Designing a nanobody against a DUF5666 domain-containing protein from Lacibacter

Target sequence: MKPLFIPLLISFLFLGLTSRSQSVTEKDFRLMIDGKIYSDTVNLITVSDLLKMKTVTVNFTWINVKSLVIYYQPAFCEASIQRCTTNILCNDAKDLTKKMKPGDIVGISADEAVNRQGVKVYIKEVFFRIK

Starting nanobody, numbered sequentially rather than by an antibody scheme: QVQLVESGGGSVQAGGSLRLSCAASGYTDSIFLMAWFRQAPGKGDERVAVILPLPDFTNYADSVKGRFTISQDNAKNTVYLQMNSLKPEDTALYYCASALNIRALLDGLNWGQGTQVTVSS

The two are predicted to dock like this:
């Protein structure tokens, strides 16, 4: 039994394991906002910086974000939801963003996102707390 | 799929306390939103408390602020409503609701069956 055969056998097993473990699932999808991936916990942001955000995409280019839904939760008022009909953060959403105060929560999510076959996929939303 | 089961309701004298529980099953990851609602006889639904587990955010109806506390136990997928200083006007069917993600709010919440709370003077 030779050491060189052990590396070859390990490489064969690794090829089998890697081919099985390389599949992409919905859990791998992350939103990108203007090309940046945000923490999957809570991100602190100012209203000014949130207002500068424009384009929402996904970290896998074949996933197409068709529309957005944004969740607004003021600390002391009822929540509201704003839809945008493209992957661009719309003026109606910016109008709500302007009203946010420190401590308020804003969540950005895909309303509809699809793969190459046009099948809807889920992407984890991104949360911001206003600072 | 997602099932919500409330417990902890009952009868109590004014000034007393109760703790409601809402156990969620069928979730694989974090839940975006959990909420407690109540419906008093002959009245519409009132949102009592909301928790967003991920951003660790809570919100309360004015009628219960300072008396009720919503909290969660992530390890058990359970949300609680601690109700202190109960008043007769708190008498209602209390039920929990959830949404897995923001998009799900557009399709409506997942609802539990409810647990009765009765507060007598």

All structures, and all verdicts on whether a change strengthens, weakens or preserves binding, are computed rather than measured.

1. Is the target predicted to be bound less tightly with arginine in place of the binder's Leu54, isoleucine in place of Pro55 and lysine in place of Arg103? Result: No, more tightly. In CDR2, Arg54 keeps leucine's contact with target Phe127, adding a salt bridge to Glu125 and hydrogen bonds to the backbone of Asp40 and Glu125. Ile55 gives up proline's backbone hydrogen bond to target Arg129 but extends its nonpolar contacts to Thr41 and Val42. In CDR3, Lys103 loses arginine's salt bridge to target Asp111, while binder Asp107 gains one to target Arg83. No single replacement can be credited, and all three enter the parent sequence, the design on which the next step builds.

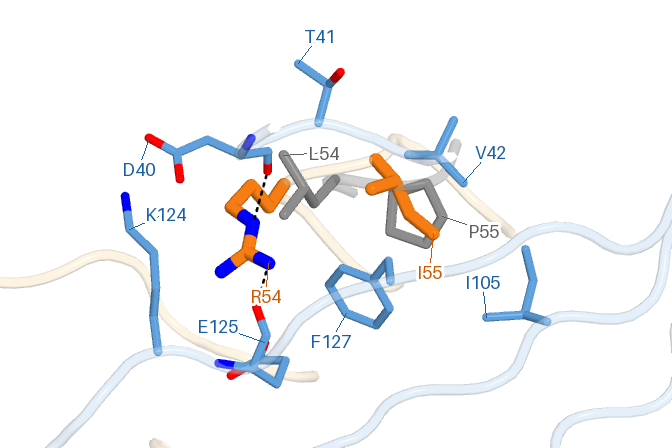
Arginine in place of Leu54 and isoleucine in place of Pro55, with old side chains gray, new ones orange and target residues, including Asp40, Val42, Glu125 and Phe127, blue. The close-ups each come from a single predicted structure, whose polar contacts are dashed; the text follows the consensus of the predictions, so the two can differ.

2. With methionine in place of Asp29, glycine in place of Leu52 and glycine in place of Asp107, is the binder predicted to be worse than the parent sequence? Result: Yes, far worse. No reliable complex emerges, so the new contacts are unknown. Asp29 has no lasting partner in the parent, but the glycines remove Leu52's cover over target Tyr71 and Phe127 and Asp107's salt bridge to target Arg83. They may also loosen the loops.

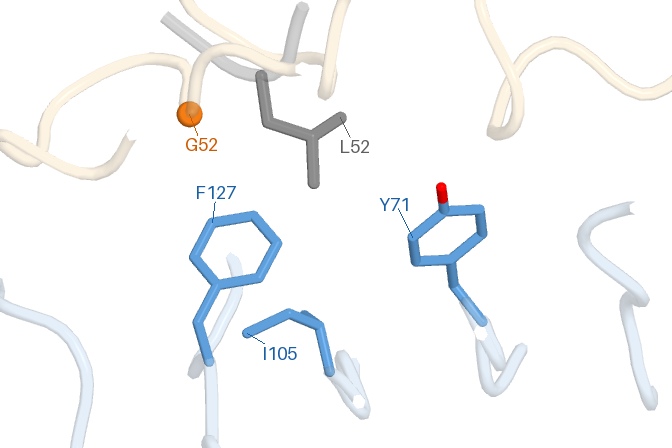
Glycine in place of Leu52, with target Tyr71, Ile105 and Phe127.

3. Are leucine in place of Ile102 and phenylalanine in place of Leu106, both in the binder's CDR3, likely to hurt the interaction? Result: Yes, they are predicted to hurt it badly. Leu102 still meets target Val69, Tyr71 and Glu125, gaining a backbone hydrogen bond to the last, but no longer reaches Gly107 and Ser109. Phe106 adds target Val69 to its contacts, while binder Asp107 loses its salt bridge. Isoleucine's branching may suit this strand surface better, though either replacement could be responsible.

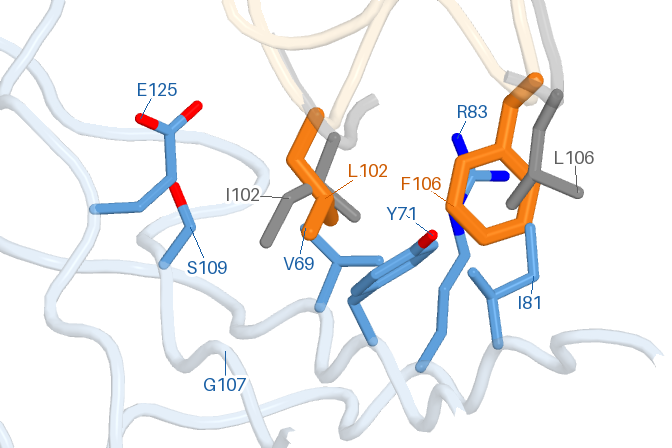
Leucine in place of Ile102 and phenylalanine in place of Leu106, with target Val69, Tyr71, Ile81, Arg83 and Ser109.

4. Does the binder lose predicted affinity with isoleucine in place of Phe57? Result: Yes, a great deal. Phenylalanine rests against target Gln73 and Ile105, whereas isoleucine reaches only Gln73. The binder shifts, gaining some contacts elsewhere, but its Leu52 leaves target Phe127 and its Arg54 loses the hydrogen bond to target Asp40. Since this is the only replacement, a broad ring here probably helps seat CDR2.

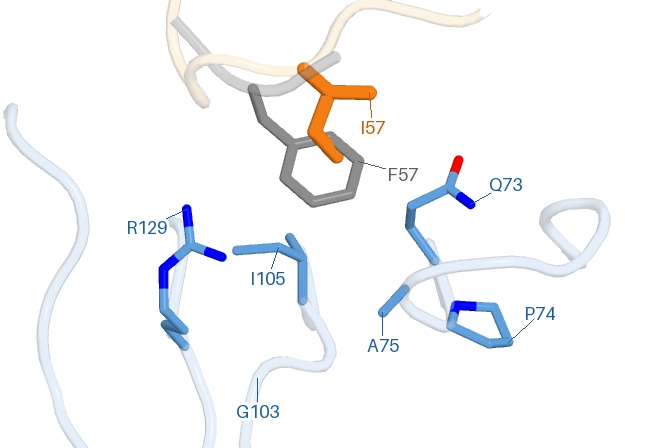
Isoleucine in place of Phe57, with target Gln73, Ala75 and Ile105.

5. Should we expect a looser hold on the target with tyrosine in place of the binder's Phe32, proline in place of Asn59 and tyrosine in place of Leu100? Result: Yes, the predicted hold is much looser. Tyr32 in CDR1 loses phenylalanine's contact with target Tyr71, and binder Leu52 loses that ring too. Pro59 exchanges a hydrogen bond to the backbone of target Ala75 for contacts with Gln73 and Ala75. Leu100 only grazes target Tyr122, and Tyr100 finds no stable partner. Uncovering Tyr71 is one plausible cost.

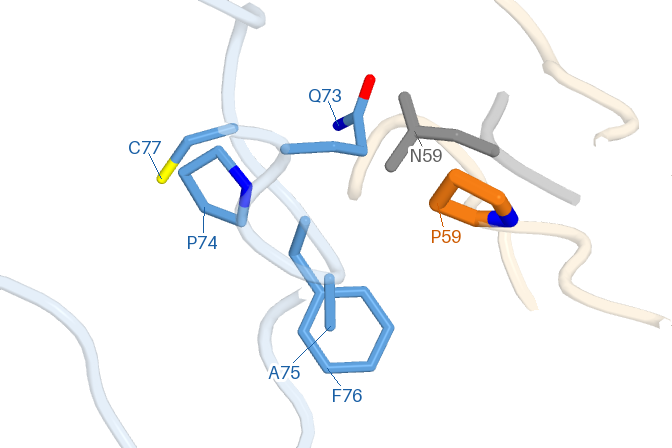
Proline in place of Asn59, with target Gln73, Ala75 and Phe76.

6. Is a binder with proline in place of Arg54 and tyrosine in place of Leu106 computed to be worse than the parent sequence? Result: Yes, far worse. Proline retains contact with target Phe127 but cannot supply arginine's charge or hydrogen bonds. Tyr106 adds hydrogen bonds to target Arg83 and Asp111, while binder Asp107 loses its salt bridge. The new bonds apparently do not offset the losses.

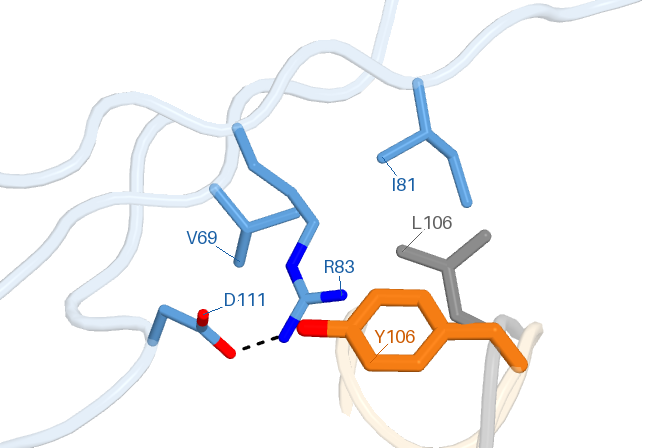
Tyrosine in place of Leu106, with target Ile81, Arg83 and Asp111.

7. Would tryptophan in place of the binder's Phe57 and threonine in place of Asp107 be likely to harm the interaction? Result: No, it is predicted to stay about the same. Trp57 spans target Gln73 and Ile105 as phenylalanine does, consistent with a preference for an aromatic ring. Thr107 loses the salt bridge to target Arg83, which may therefore be dispensable, unless tryptophan compensates. The parent sequence is retained.

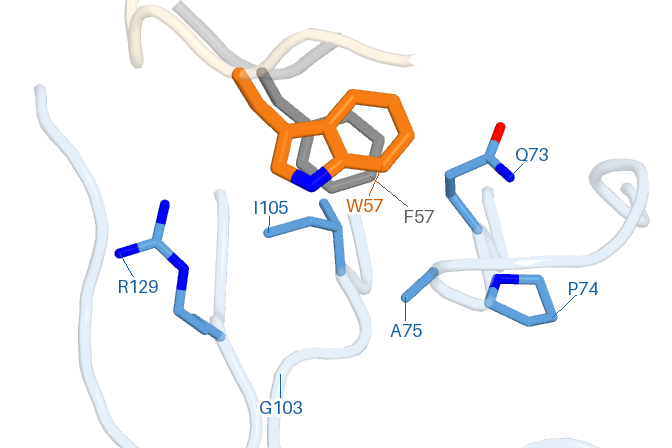
Tryptophan in place of Phe57, with target Gln73, Ile105 and Arg129.

8. Is predicted affinity lost with histidine in place of the binder's Leu52 and aspartate in place of Lys103? Result: Yes, and the loss is large. His52 keeps leucine's neighbors and adds a hydrogen bond to target Tyr71. Asp103 escapes lysine's proximity to target Lys120 and pairs with Arg83, but presses against the negatively charged Asp111. Meanwhile binder Ile102 leaves target Gly107 and Ser109. Charge repulsion, or polarity among aromatic rings, could explain the result.

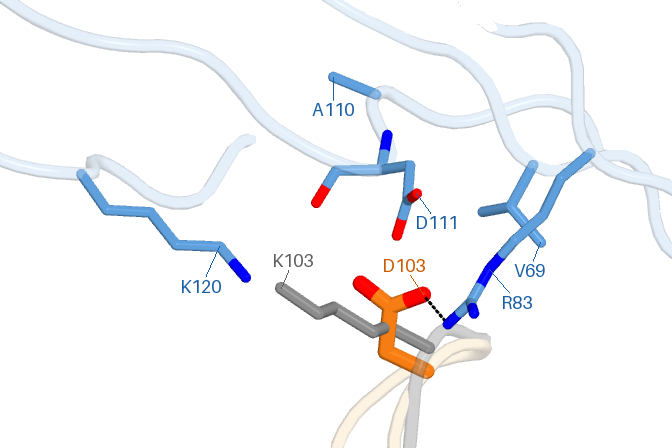
Aspartate in place of Lys103, with target Arg83, Asp111 and Lys120.

9. Will modelled binding be less tight with tryptophan in place of the binder's Phe32, phenylalanine in place of Leu105 and valine in place of Leu106? Result: Yes, much less tight. Trp32 keeps target Tyr71, Glu125 and Phe127 and adds a hydrogen bond to Glu125. Phe105 still meets target Tyr71 and Ile81, and Val106 still meets Ile81 and Arg83. These contacts do not explain the decline.

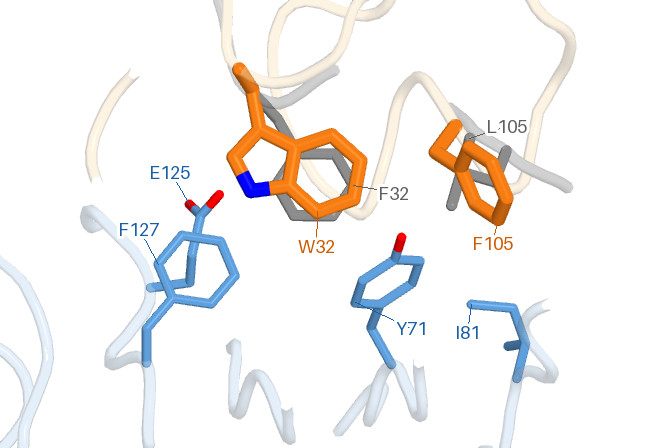
Tryptophan in place of Phe32 and phenylalanine in place of Leu105, with target Tyr71, Ile81, Glu125 and Phe127.

10. With tyrosine in place of Leu52 and glutamine in place of Asp107, is the binder expected to fall below the parent sequence? Result: Yes, it is predicted to be worse. Tyr52 adds hydrogen bonds to target Tyr71 and Gln73, but binder Phe57 trades target Gln73 for Arg129. Gln107 loses the salt bridge to target Arg83. Since step 7 tolerates that loss, crowding by tyrosine is the likelier cause, though it is not tested alone.

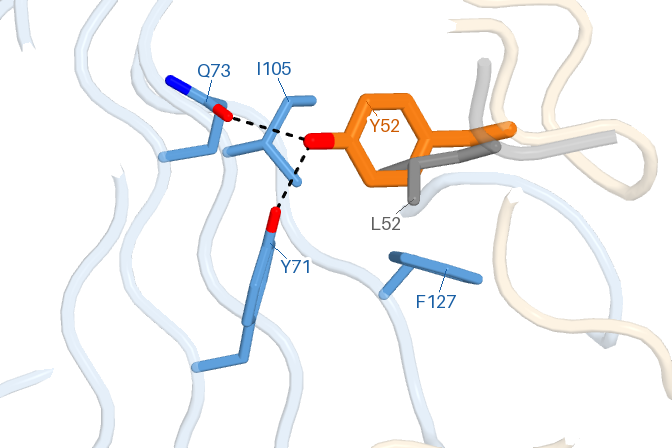
Tyrosine in place of Leu52, with target Tyr71, Gln73 and Phe127.

11. Are valine in place of the binder's Asn59 and glycine in place of Asn101 likely to hurt the interaction? Result: No, they are predicted to help. Val59 gives up the hydrogen bond to target Ala75 and leans against Gln73, while Gly101 loses asparagine's contact with target Tyr122. Elsewhere, binder Ile102 reaches target Ile108, and framework Arg47 forms a salt bridge with target Glu78. Glycine may let CDR3 settle more closely, but the two effects cannot be separated. Both replacements join the parent sequence.

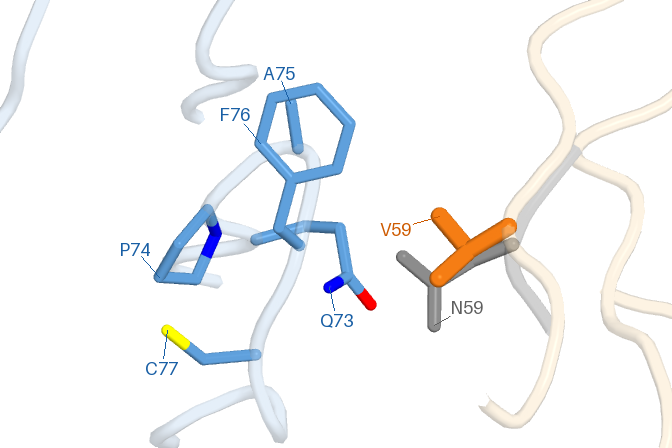
Valine in place of Asn59, with target Gln73, Ala75 and Phe76.

12. Does computed affinity drop with tyrosine in place of the binder's Arg54, methionine in place of Leu106 and tyrosine in place of Asp107? Result: Yes, sharply. Tyr54 keeps none of arginine's contacts, and binder Phe32, Leu52 and Ile55 each lose a partner. Met106 exchanges target Arg83 for Val69, and Tyr107 merely brushes target Asp111 instead of pairing with Arg83. As in step 6, removing arginine may undermine the surrounding interface.

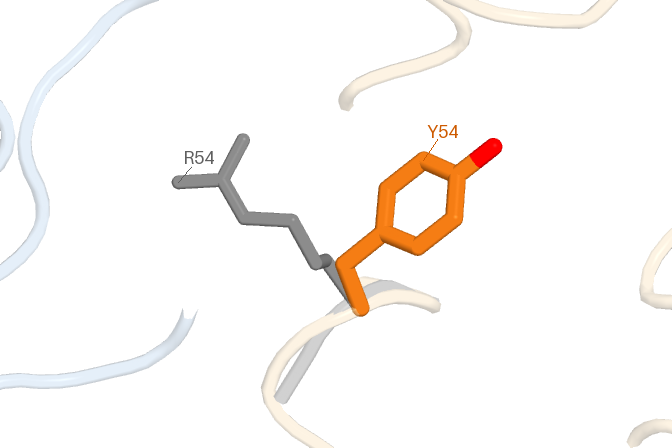
Tyrosine in place of Arg54, with the old binder laid onto the new pose and no target residue near enough to draw.

13. Is the target predicted to be held less tightly with tryptophan in place of the binder's Leu106? Result: Yes, less tightly. Both side chains lie against target Ile81 and Arg83, so the contacts offer no explanation. The bulky ring finds no additional partner and may simply fit less well.

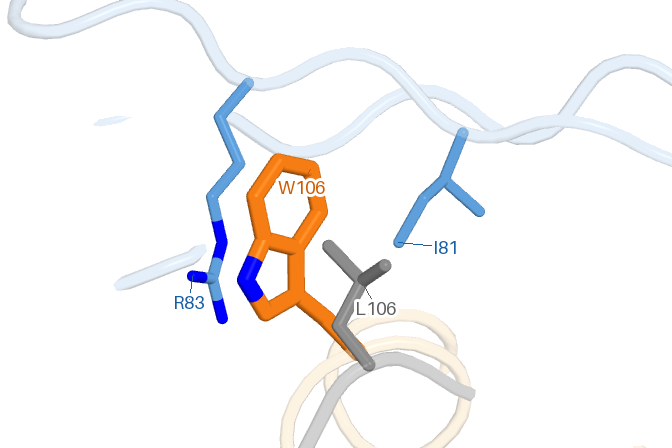
Tryptophan in place of Leu106, with target Ile81 and Arg83.

14. Is a binder with lysine in place of Arg54, tyrosine in place of Val59 and aspartate in place of Leu106 predicted to be worse than the parent sequence? Result: Yes, far worse. Lys54 preserves the salt bridge to target Glu125 but not arginine's hydrogen bonds to the target backbone. Tyr59 moves from target Gln73 to Phe76 and Cys77. Asp106 pairs with target Arg83 but puts a charge beside the nonpolar Ile81. Charge alone may be insufficient at position 54, although any of the three could be at fault.

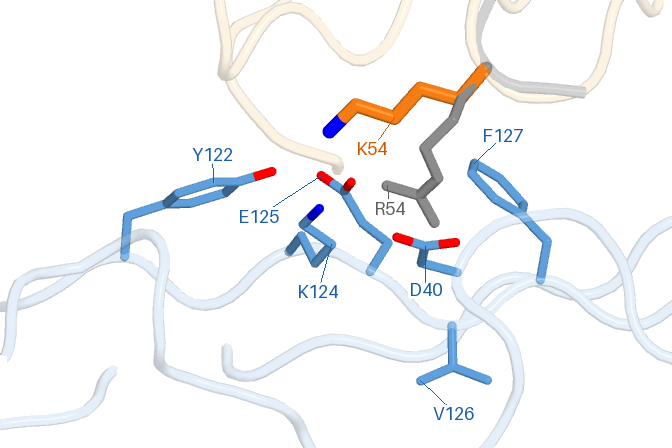
Lysine in place of Arg54, with target Asp40, Glu125 and Phe127.

15. Would arginine in place of the binder's Ser30 be likely to weaken the interaction? Result: No, it is predicted to strengthen it. This CDR1 arginine keeps serine's contact with target Tyr122 and reaches Glu26, in a target helix, to form a salt bridge. That added pairing probably explains the gain, and the replacement is kept.

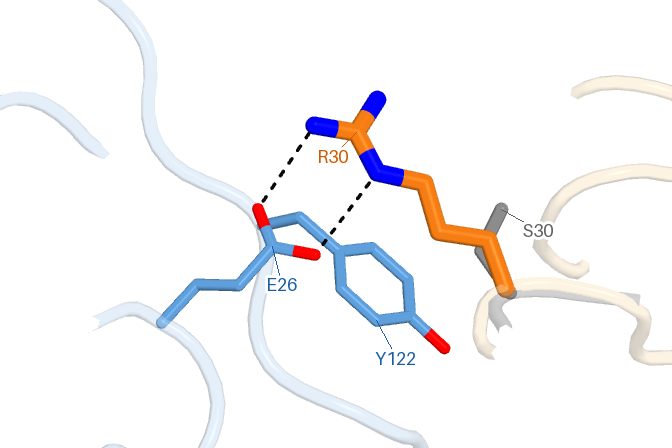
Arginine in place of Ser30, with target Glu26 and Tyr122.

The best design overall carries the replacements from steps 1, 11 and 15. It is predicted to bind far better than the starting nanobody, through a confidently modelled interface.

Final sequence: QVQLVESGGGSVQAGGSLRLSCAASGYTDRIFLMAWFRQAPGKGDERVAVILPRIDFTVYADSVKGRFTISQDNAKNTVYLQMNSLKPEDTALYYCASALGIKALLDGLNWGQGTQVTVSS

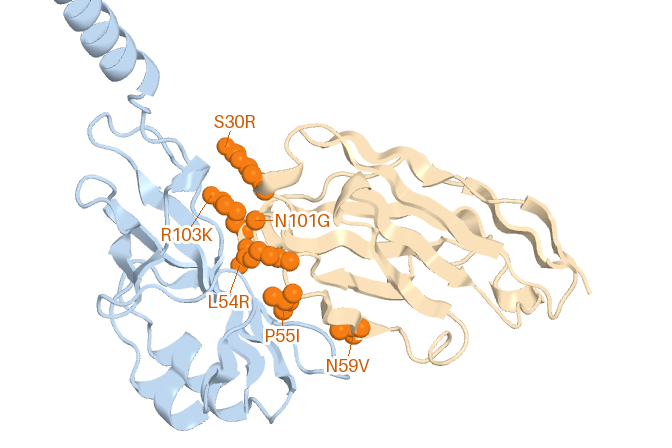
The final complex, with the target pale blue, the binder pale orange and side chains that differ from the start shown as orange spheres.

What does this target want from a binder? The predictions favor a closely fitted nonpolar cover over its strands around Val69, Tyr71, Ile81, Ile105 and Phe127. The binder supplies this with phenylalanine at 32, leucine at 52, 105 and 106, isoleucine at 55 and 102, and an aromatic ring at 57. Valine at 59 and glycine at 101 are favored as a pair.

Around that center, the predictions favor complementary charges: binder Arg30 with target Glu26, and binder Arg54 with target Glu125 and the nearby backbone. The final model also pairs binder Asp29, Arg47, Lys103 and Asp107 with target Lys27, Glu78, Asp111 and Arg83, respectively, though the last pair appears negotiable.

The predictions argue most directly against isoleucine at binder position 57 and tryptophan at 106. Less certainly, because those changes come with others, they discourage replacing Arg54, Leu52, Phe32 or Ile102, placing an acid at 103, and giving up nonpolar fit for an extra hydrogen bond.